Mutating an antibody Fv against DNA polymerase III subunit chi

The target was the chi subunit of bacterial DNA polymerase III: MSDITFYVLPTASQHERYVFTCKLIEKAYRTGVFCYVLTDDNAQSQRIDDLLWTFRAGSFIPHQIYVGEAPAIPQVLIGTLPPPKDWQNTVLNLSSNCTTANRVLEILDNSEATKATGRQRYRQYKDAGHELTTHKM

The starting binder was an antibody Fv with heavy and light variable domains: VH: QVQLQQSGPELVKPGASVKISCKASGYTFTKYPMNWVKQRPGQGLEWIGRIIIKPDVTNYSEKFKGKATLTADKSSSTAYMHLSSLTSVDSAVYFCARESPDGNPASPFAYWGQGTSVTVSS VL: DILLTQSPAILSVSPGERVSLSCRASQSVLLYLHWYQQRTNGSPRPLIKYASQLVSGIPSRFSGSGSGTDFTLNINSVESEDIADYFCQQARELPLTFGAGTKLELK

Backbone model:
Amino acid sequence: MSDITFYVLPTASQHERYVFTCKLIEKAYRTGVFCYVLTDDNAQSQRIDDLLWTFRAGSFIPHQIYVGEAPAIPQVLIGTLPPPKDWQNTVLNLSSNCTTANRVLEILDNSEATKATGRQRYRQYKDAGHELTTHKM
Amino acid sequence: QVQLQQSGPELVKPGASVKISCKASGYTFTKYPMNWVKQRPGQGLEWIGRIIIKPDVTNYSEKFKGKATLTADKSSSTAYMHLSSLTSVDSAVYFCARESPDGNPASPFAYWGQGTSVTVSS
Amino acid sequence: DILLTQSPAILSVSPGERVSLSCRASQSVLLYLHWYQQRTNGSPRPLIKYASQLVSGIPSRFSGSGSGTDFTLNINSVESEDIADYFCQQARELPLTFGAGTKLELK
Repeated sequence: MSDITFYVLPTASQHERYVFTCKLIEKAYRTGVFCYVLTDDNAQSQRIDDLLWTFRAGSFIPHQIYVGEAPAIPQVLIGTLPPPKDWQNTVLNLSSNCTTANRVLEILDNSEATKATGRQRYRQYKDAGHELTTHKM
Repeated sequence: QVQLQQSGPELVKPGASVKISCKASGYTFTKYPMNWVKQRPGQGLEWIGRIIIKPDVTNYSEKFKGKATLTADKSSSTAYMHLSSLTSVDSAVYFCARESPDGNPASPFAYWGQGTSVTVSS
Repeated sequence: DILLTQSPAILSVSPGERVSLSCRASQSVLLYLHWYQQRTNGSPRPLIKYASQLVSGIPSRFSGSGSGTDFTLNINSVESEDIADYFCQQARELPLTFGAGTKLELK
């Protein structure tokens, strides 16, 4: 059973959705937690990778794109593949598919496409008996 | 083969400015940040800052804000550091350095220029 | 800023000796601690990355240990070419910082 948290943003901006994602990654990193960011495709992965370098002046978050070989050290991973074993504590889900982890963070913007797929995942998590929390931002 | 070739030594008077170059070869220049490091005898190594060449973002150590300005020329694969209002404490060897190729911002500096000596004398 | 304190500042050794160099961080850097060697008139080169991982091409007599705030560089049997300055560097946060170094010199 996963602890699923939905963050519902008031903006339809994809850029603002990704900046919010980076802020969550940074908050977790400051507490010693290395998130896995689950994406739909390589282009989405690359945008998060690039943004983590620059989203806030002074940010410095060890991160890498995951392509199937887990690194030997803890760091943030970004990819389209399922998270490797040691990255299943906290997953930020930007993908259109449900996932499982101890904690799953669902980040939704106000665009109709994101809301539609997000409602579908919310239903699937609920039907599967997961613990759900929603934060309207 | 990754190489970082720096400009030659500088002897300058107090109050002057200097611009040090670091020409990169053997890799895609825009793929990696360029870092700059100062070394004074007996003071060890000090990180000055970095330039992320695309999208041209700089980070400076607070000690060097107002002293150092980092720029890059993509067409010549050359990074630059401008040092202003030089005083005797600015006398040092200055290195450019690039991280290892694993794509992680926290990787060590695997590639260093040969160093540029700056001497400030009256 | 994360302060790195290296000790001793100078260490005099003979070939064949085992030595340990200390680096202490003012706050946890997790495993994001690197060791560099700098020979006279040379540029720094990495020896150990991420506290304990030997850099490709570095002799196996070098090793590193530690996590958090306390780190050690070991040279199992010092050779004459190991006479150099040694620096630790943290990569946990900006600004990146280095220790003041340990000078390894020949007795």

Nothing here was made or assayed, and all structures and binding effects are predictions. Residues are numbered sequentially along each chain, not by an antibody convention.

The site combined a helical stretch of the target, bearing W53 and T54, with loops presenting F60, P62 and I73. Heavy P33, R50 and I52 gathered around target W53, while heavy P55 and V57 met T54. Heavy P105, in CDR-H3, lay against target W53, F60 and H63. The light chain covered target Y29, F34, F60 and I73. The starting design was the first running best.

Trial 1 combined heavy N104T + light Y50M + light L96T and was expected to hurt greatly. Heavy N104 had rested on target P62 and hydrogen-bonded to Q75, while light Y50 and L96 had covered target I73 and F60. Threonine offers less nonpolar surface than leucine, but the variant could not be placed reliably, so its contacts were unknown.

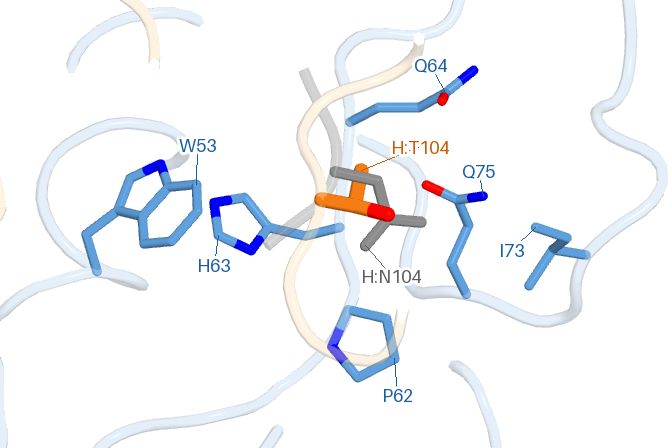
Heavy N104T near target P62, H63 and Q75, with the old side chain gray, the new one orange and target residues blue. In every panel, a dashed line is a polar contact in that particular model; some don't hold up in repeat predictions, and the text doesn't count them.

In trial 2, heavy D102T + light Y32R was computed to be strongly unfavorable. Heavy D102 had only grazed target Q64, whereas light Y32 had contacted target F34, P62 and I73 and hydrogen-bonded to the P74 backbone. No dependable complex emerged. A flexible, charged arginine may be a poor substitute for a ring among these nonpolar residues.

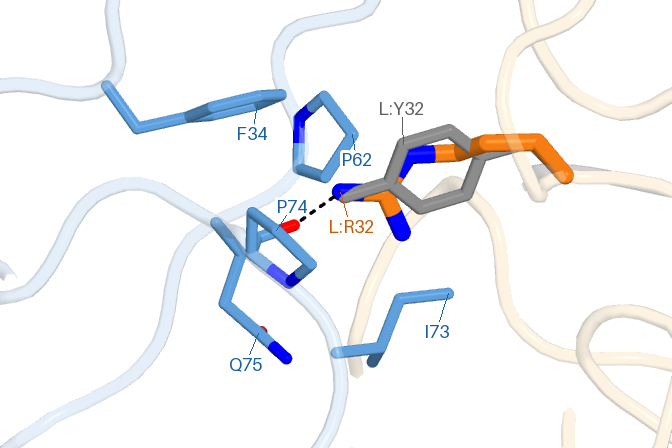
Light Y32R near target F34, P62, I73 and P74.

Heavy A106S + light L31V + light R92K, in trial 3, was expected to hurt badly. Heavy A106 had sat against target F60 and P62, light L31 had brushed target P74, and light R92 had hydrogen-bonded to target Y29. Although each substitution was chemically conservative, the binding mode became uncertain, leaving the cause unresolved.

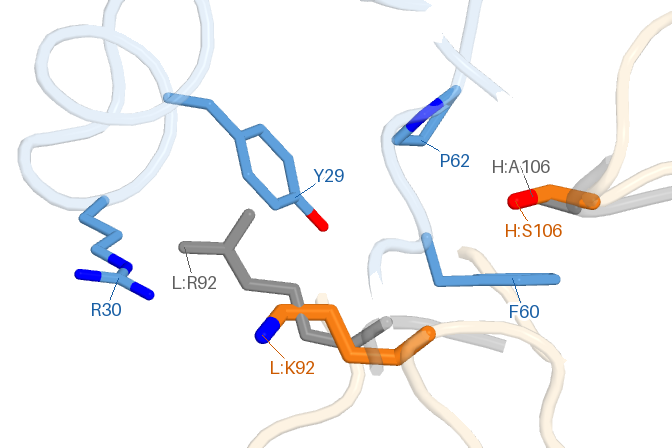
Light R92K + heavy A106S near target Y29, F60 and P62.

Trial 4 introduced heavy G103M + heavy N104Y, a pair computed to be highly unfavorable. The glycine had been at the edge of target H63, and the asparagine had bonded to Q75. Enlarging both neighbors may have crowded CDR-H3, though there was no trustworthy model to check.

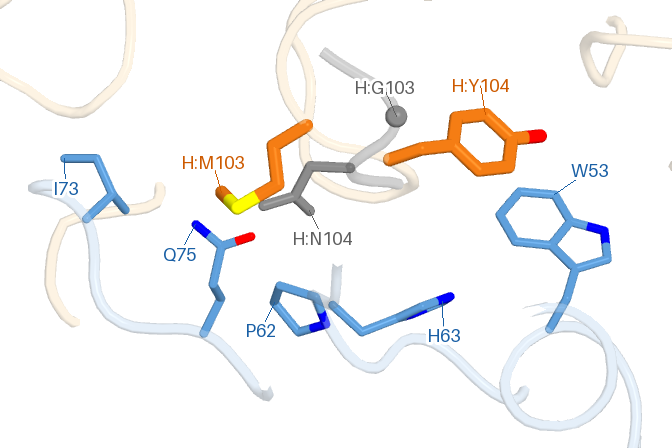
Heavy N104Y + heavy G103M near target P62, H63 and Q75.

For trial 5, heavy P33T + light Y32V + light Y50G was expected to hurt severely. It replaced the proline beside target W53 and removed both light tyrosine rings from around target I73. The resulting arrangement was uncertain, but so much lost surface would plausibly leave the site poorly covered.

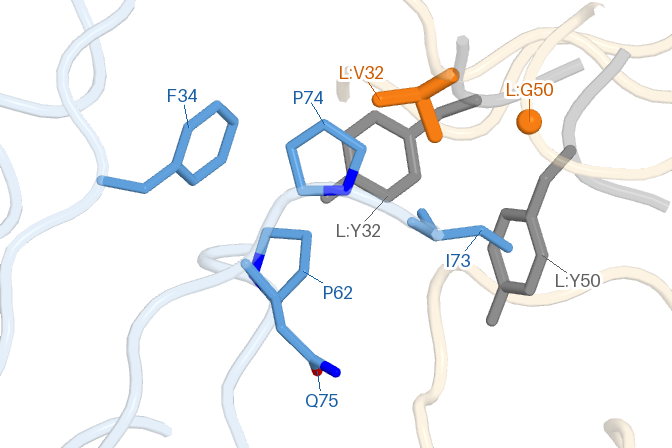
Light Y32V + light Y50G near target F34, P62 and I73.

Trial 6, heavy A106L + light Y50S, was computed to be very unfavorable. Leucine needs more room than the alanine beside target F60 and P62, and serine cannot cover I73 as tyrosine had. Either could have mattered, and no convincing placement was found.

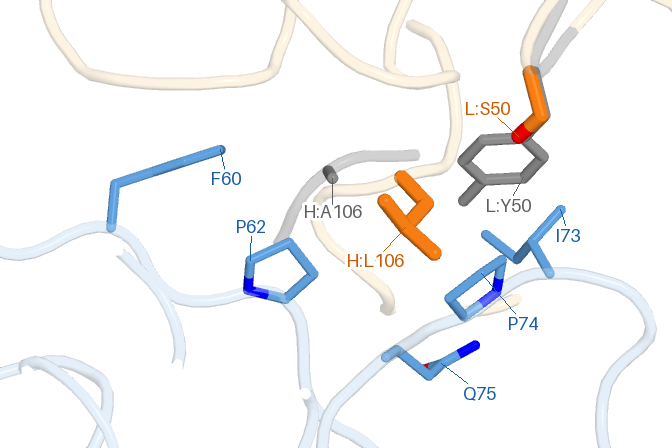
Heavy A106L + light Y50S laid onto the earlier design's pose, near target F60, P62 and I73.

In trial 7, heavy N104W + light L31Y + light Y50F was expected to hurt greatly. Phenylalanine preserved the ring that had met target I73, but the other mutations added bulk beside target P62 and P74. Crowding is only a guess, since this complex was also poorly defined.

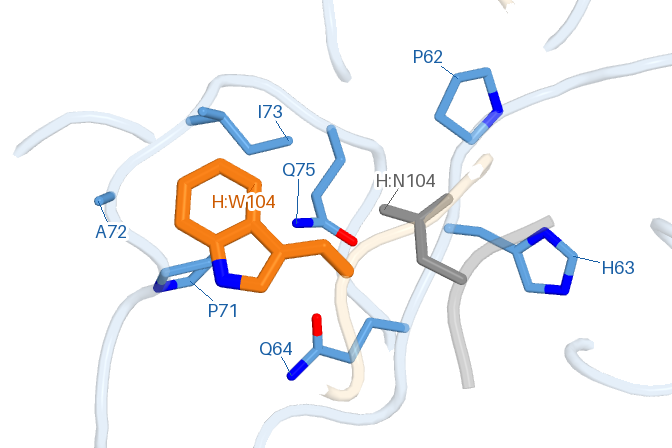
Heavy N104W laid onto the earlier design's pose, near target P62, H63 and Q75.

Trial 8 paired heavy P55A + heavy G103Q and was expected to help, becoming the running best. Alanine made weaker contact with target T54 than proline had, and glutamine only skimmed target W53 and H63. The notable gain was a salt bridge from the unchanged heavy K54 to target D50. Removing the adjacent proline may have let CDR-H2 reposition the lysine, although neither mutation was tried alone.

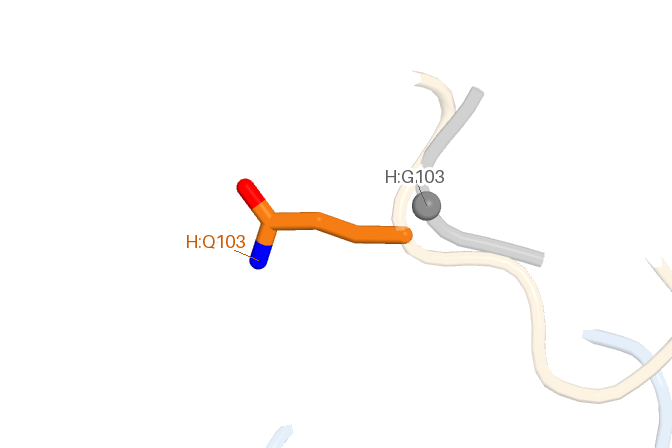
Heavy G103Q, with no target residue close enough to be drawn.

Light Y32T + light L94V, in trial 9, was computed to be strongly unfavorable and was discarded. Threonine lost the tyrosine's contacts with target P62 and I73 and its bond to the P74 backbone, merely grazing Y29. Valine kept the contact with target F60 and added G58. Heavy R50 and I52 gained contacts, while heavy A106 lost target F60. Since every variant lacking light Y32 fared badly, its ring and hydroxyl were probably hard to replace.

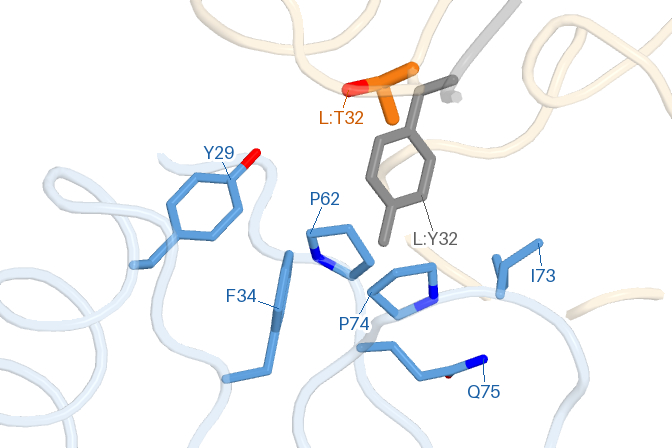
Light Y32T near target Y29, P62, I73 and P74.

Trial 10 made heavy D56G + heavy N104S + heavy A106T, which was computed to be favorable and became the running best. Heavy S104 gave up target P62 but kept the hydrogen bond to Q75 and added one to the H63 backbone. Heavy T106 retained target F60 and P62 and also bonded to Q75. Heavy position 56 had no lasting contact either way. Light L31 took over target I73 from light Y32, and light R92 loosened its hold on target Y29. The new hydroxyls plausibly suited the polar groups here, though heavy N104T and A106S had appeared in unfavorable combinations, so a hydroxyl was no guarantee.

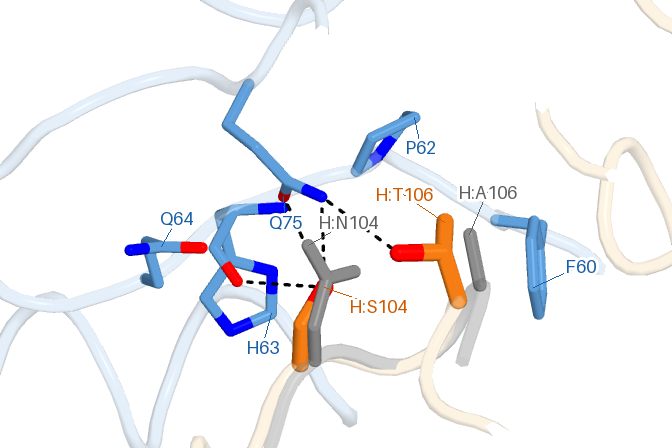
Heavy N104S + heavy A106T near target F60, P62, H63 and Q75.

In trial 11, heavy E99L + light R92A was expected to help, and it became the running best. Leucine, like the glutamate, only brushed target W53. Alanine surrendered the remaining hydrogen bond to target Y29 and just reached Y29 and F60, while heavy T106 lost target F60. These contacts do not explain the gain. Removing charges near aromatic residues may have lowered the cost of shedding water.

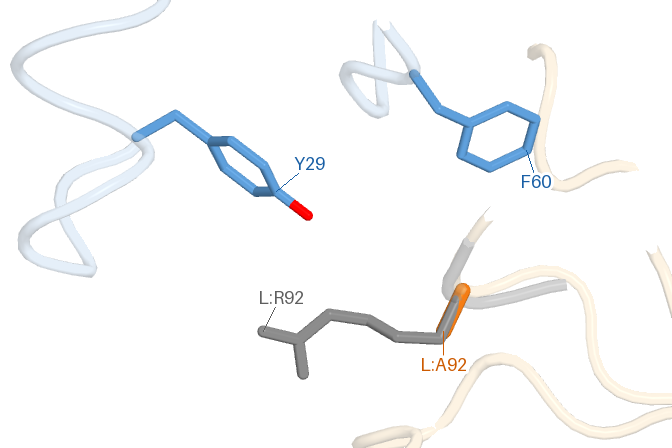
Light R92A near target Y29 and F60.

Trial 12, heavy A110S + light V29L + light E93Q, was computed to be about neutral and was not kept. The first two positions stayed off the interface, and light Q93 skirted target F60 as the glutamate had. Heavy T106 regained target F60 without evident benefit.

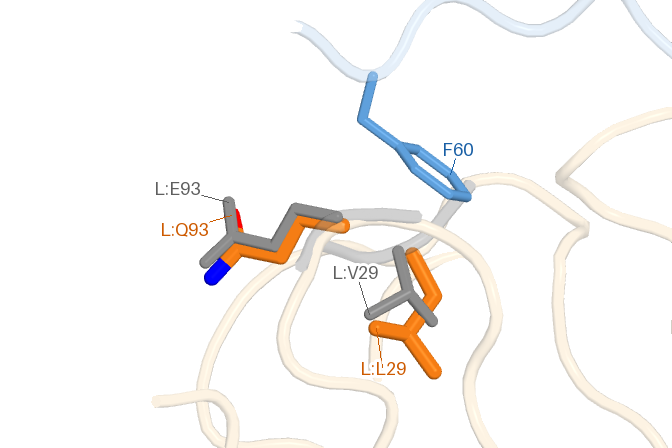
Light E93Q + light V29L, with target F60.

Heavy Y32G + heavy I53M + light E93Q, in trial 13, was expected to make little difference, so the running best stood. Neither heavy position engaged the target steadily before or after, and light Q93 remained peripheral. Heavy L99 settled more firmly against target W53.

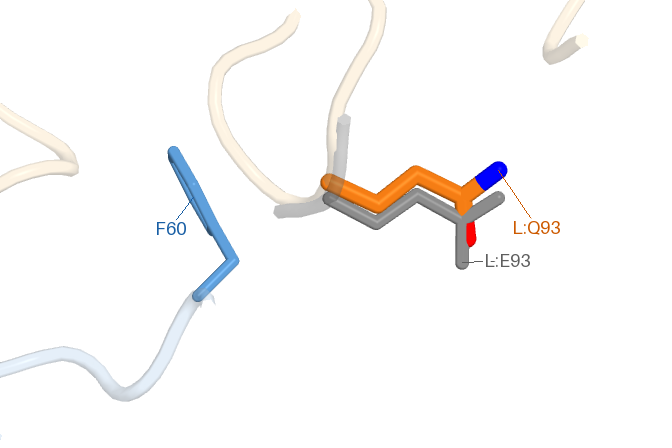
Light E93Q beside target F60.

Trial 14 tried heavy S100A + light E93Q, with essentially no computed effect, and was set aside. Heavy position 100 had no persistent target contact with or without its hydroxyl, and light Q93 again only grazed target F60.

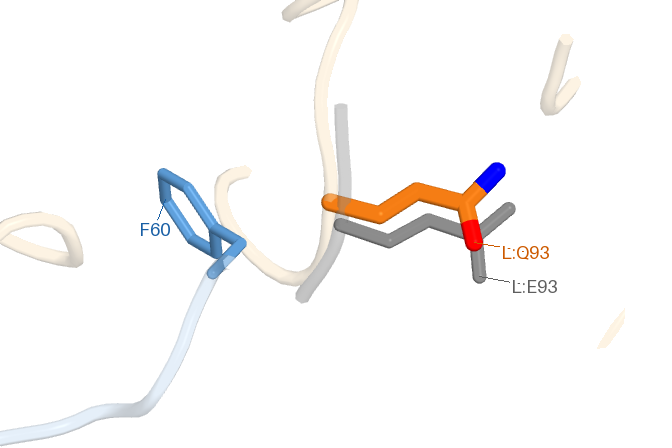
Light E93Q and target F60.

In trial 15, light A91G + light E93Q was expected neither to help nor to hurt, and was not adopted. Both positions stayed at the fringe of target F60. Across these combinations, the charge at light position 93 seemed to matter little.

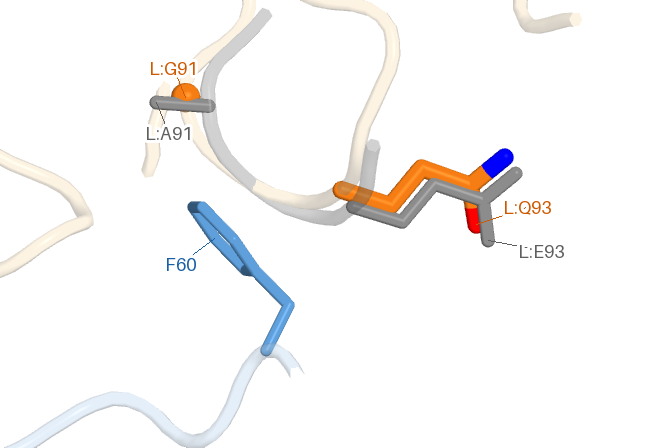
Light A91G + light E93Q beside target F60.

Trial 16, heavy P33L + heavy I53M + heavy P101Y, was computed to be unfavorable and was dropped. Heavy L33 still met target W53, heavy Q103 gained contact with it, and the other mutated positions remained off the interface. The contacts leave the decline unexplained. Because heavy I53M had been tolerated in trial 13, losing the prolines, which restrain loop backbones, is the likelier cause.

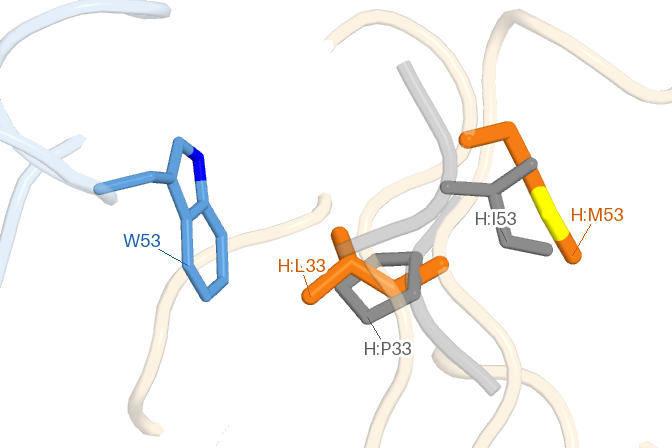
Heavy P33L + heavy I53M, with target W53.

Heavy L99R + light L31E, in trial 17, was expected to hurt greatly. It put charges in place of leucines that had brushed target W53 and rested against I73. No reliable complex was obtained, but charged groups would plausibly sit poorly against these hydrophobic side chains.

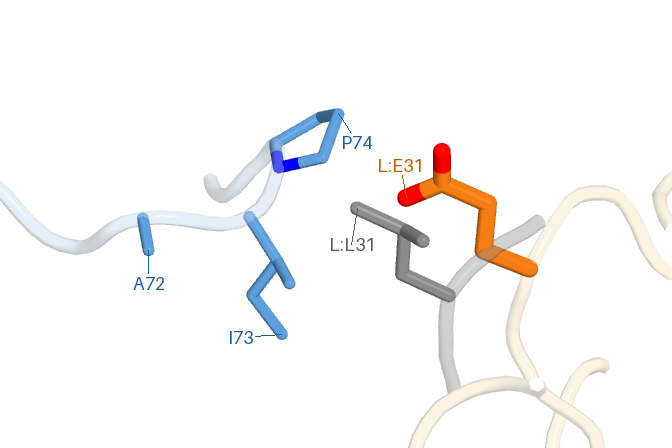
Light L31E near target A72, I73 and P74.

The overall best was the design from trial 11, carrying heavy P55A + D56G + E99L + G103Q + N104S + A106T and light R92A. It was computed to be far more favorable than the start, with a confidently modelled interface.

Its sequence was: VH: QVQLQQSGPELVKPGASVKISCKASGYTFTKYPMNWVKQRPGQGLEWIGRIIIKAGVTNYSEKFKGKATLTADKSSSTAYMHLSSLTSVDSAVYFCARLSPDQSPTSPFAYWGQGTSVTVSS VL: DILLTQSPAILSVSPGERVSLSCRASQSVLLYLHWYQQRTNGSPRPLIKYASQLVSGIPSRFSGSGSGTDFTLNINSVESEDIADYFCQQAAELPLTFGAGTKLELK

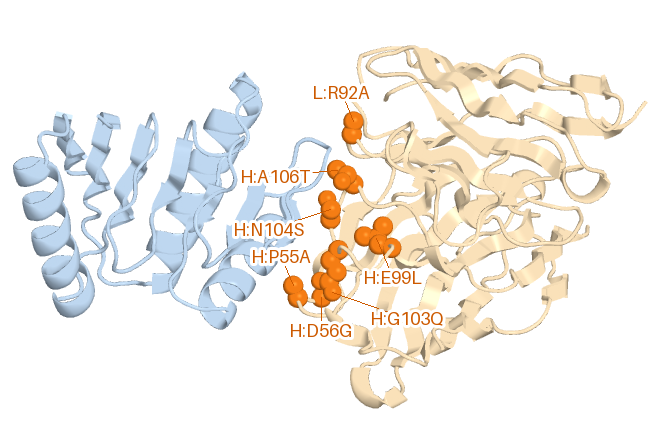
The whole final complex, with the target pale blue, the binder pale orange and side chains that differ from the start as orange spheres.

For this target, the predictions favor close, largely nonpolar cover of W53 and T54 by heavy P33, R50, I52 and V57, with heavy P105 spanning target W53, F60 and H63. Target F60 also takes light L94 and L96, and target I73 takes light L31 and Y50. Light Y32 is best left a tyrosine, with its ring against target P62 and P74 and a hydrogen bond to the P74 backbone.

The favored polar contacts come from heavy K54, pairing with target D50, and the small hydroxyl side chains of heavy S104 and T106, which bond to target Q75 and, for S104, the H63 backbone. Hydrogen bonding to target Y29 appears dispensable. With the caution that mutations were always tried in groups, the predictions argue against bulk at heavy 104 and 106, replacing light Y32 or Y50, removing the heavy prolines at 33 and 101, and adding charge beside target W53 and I73.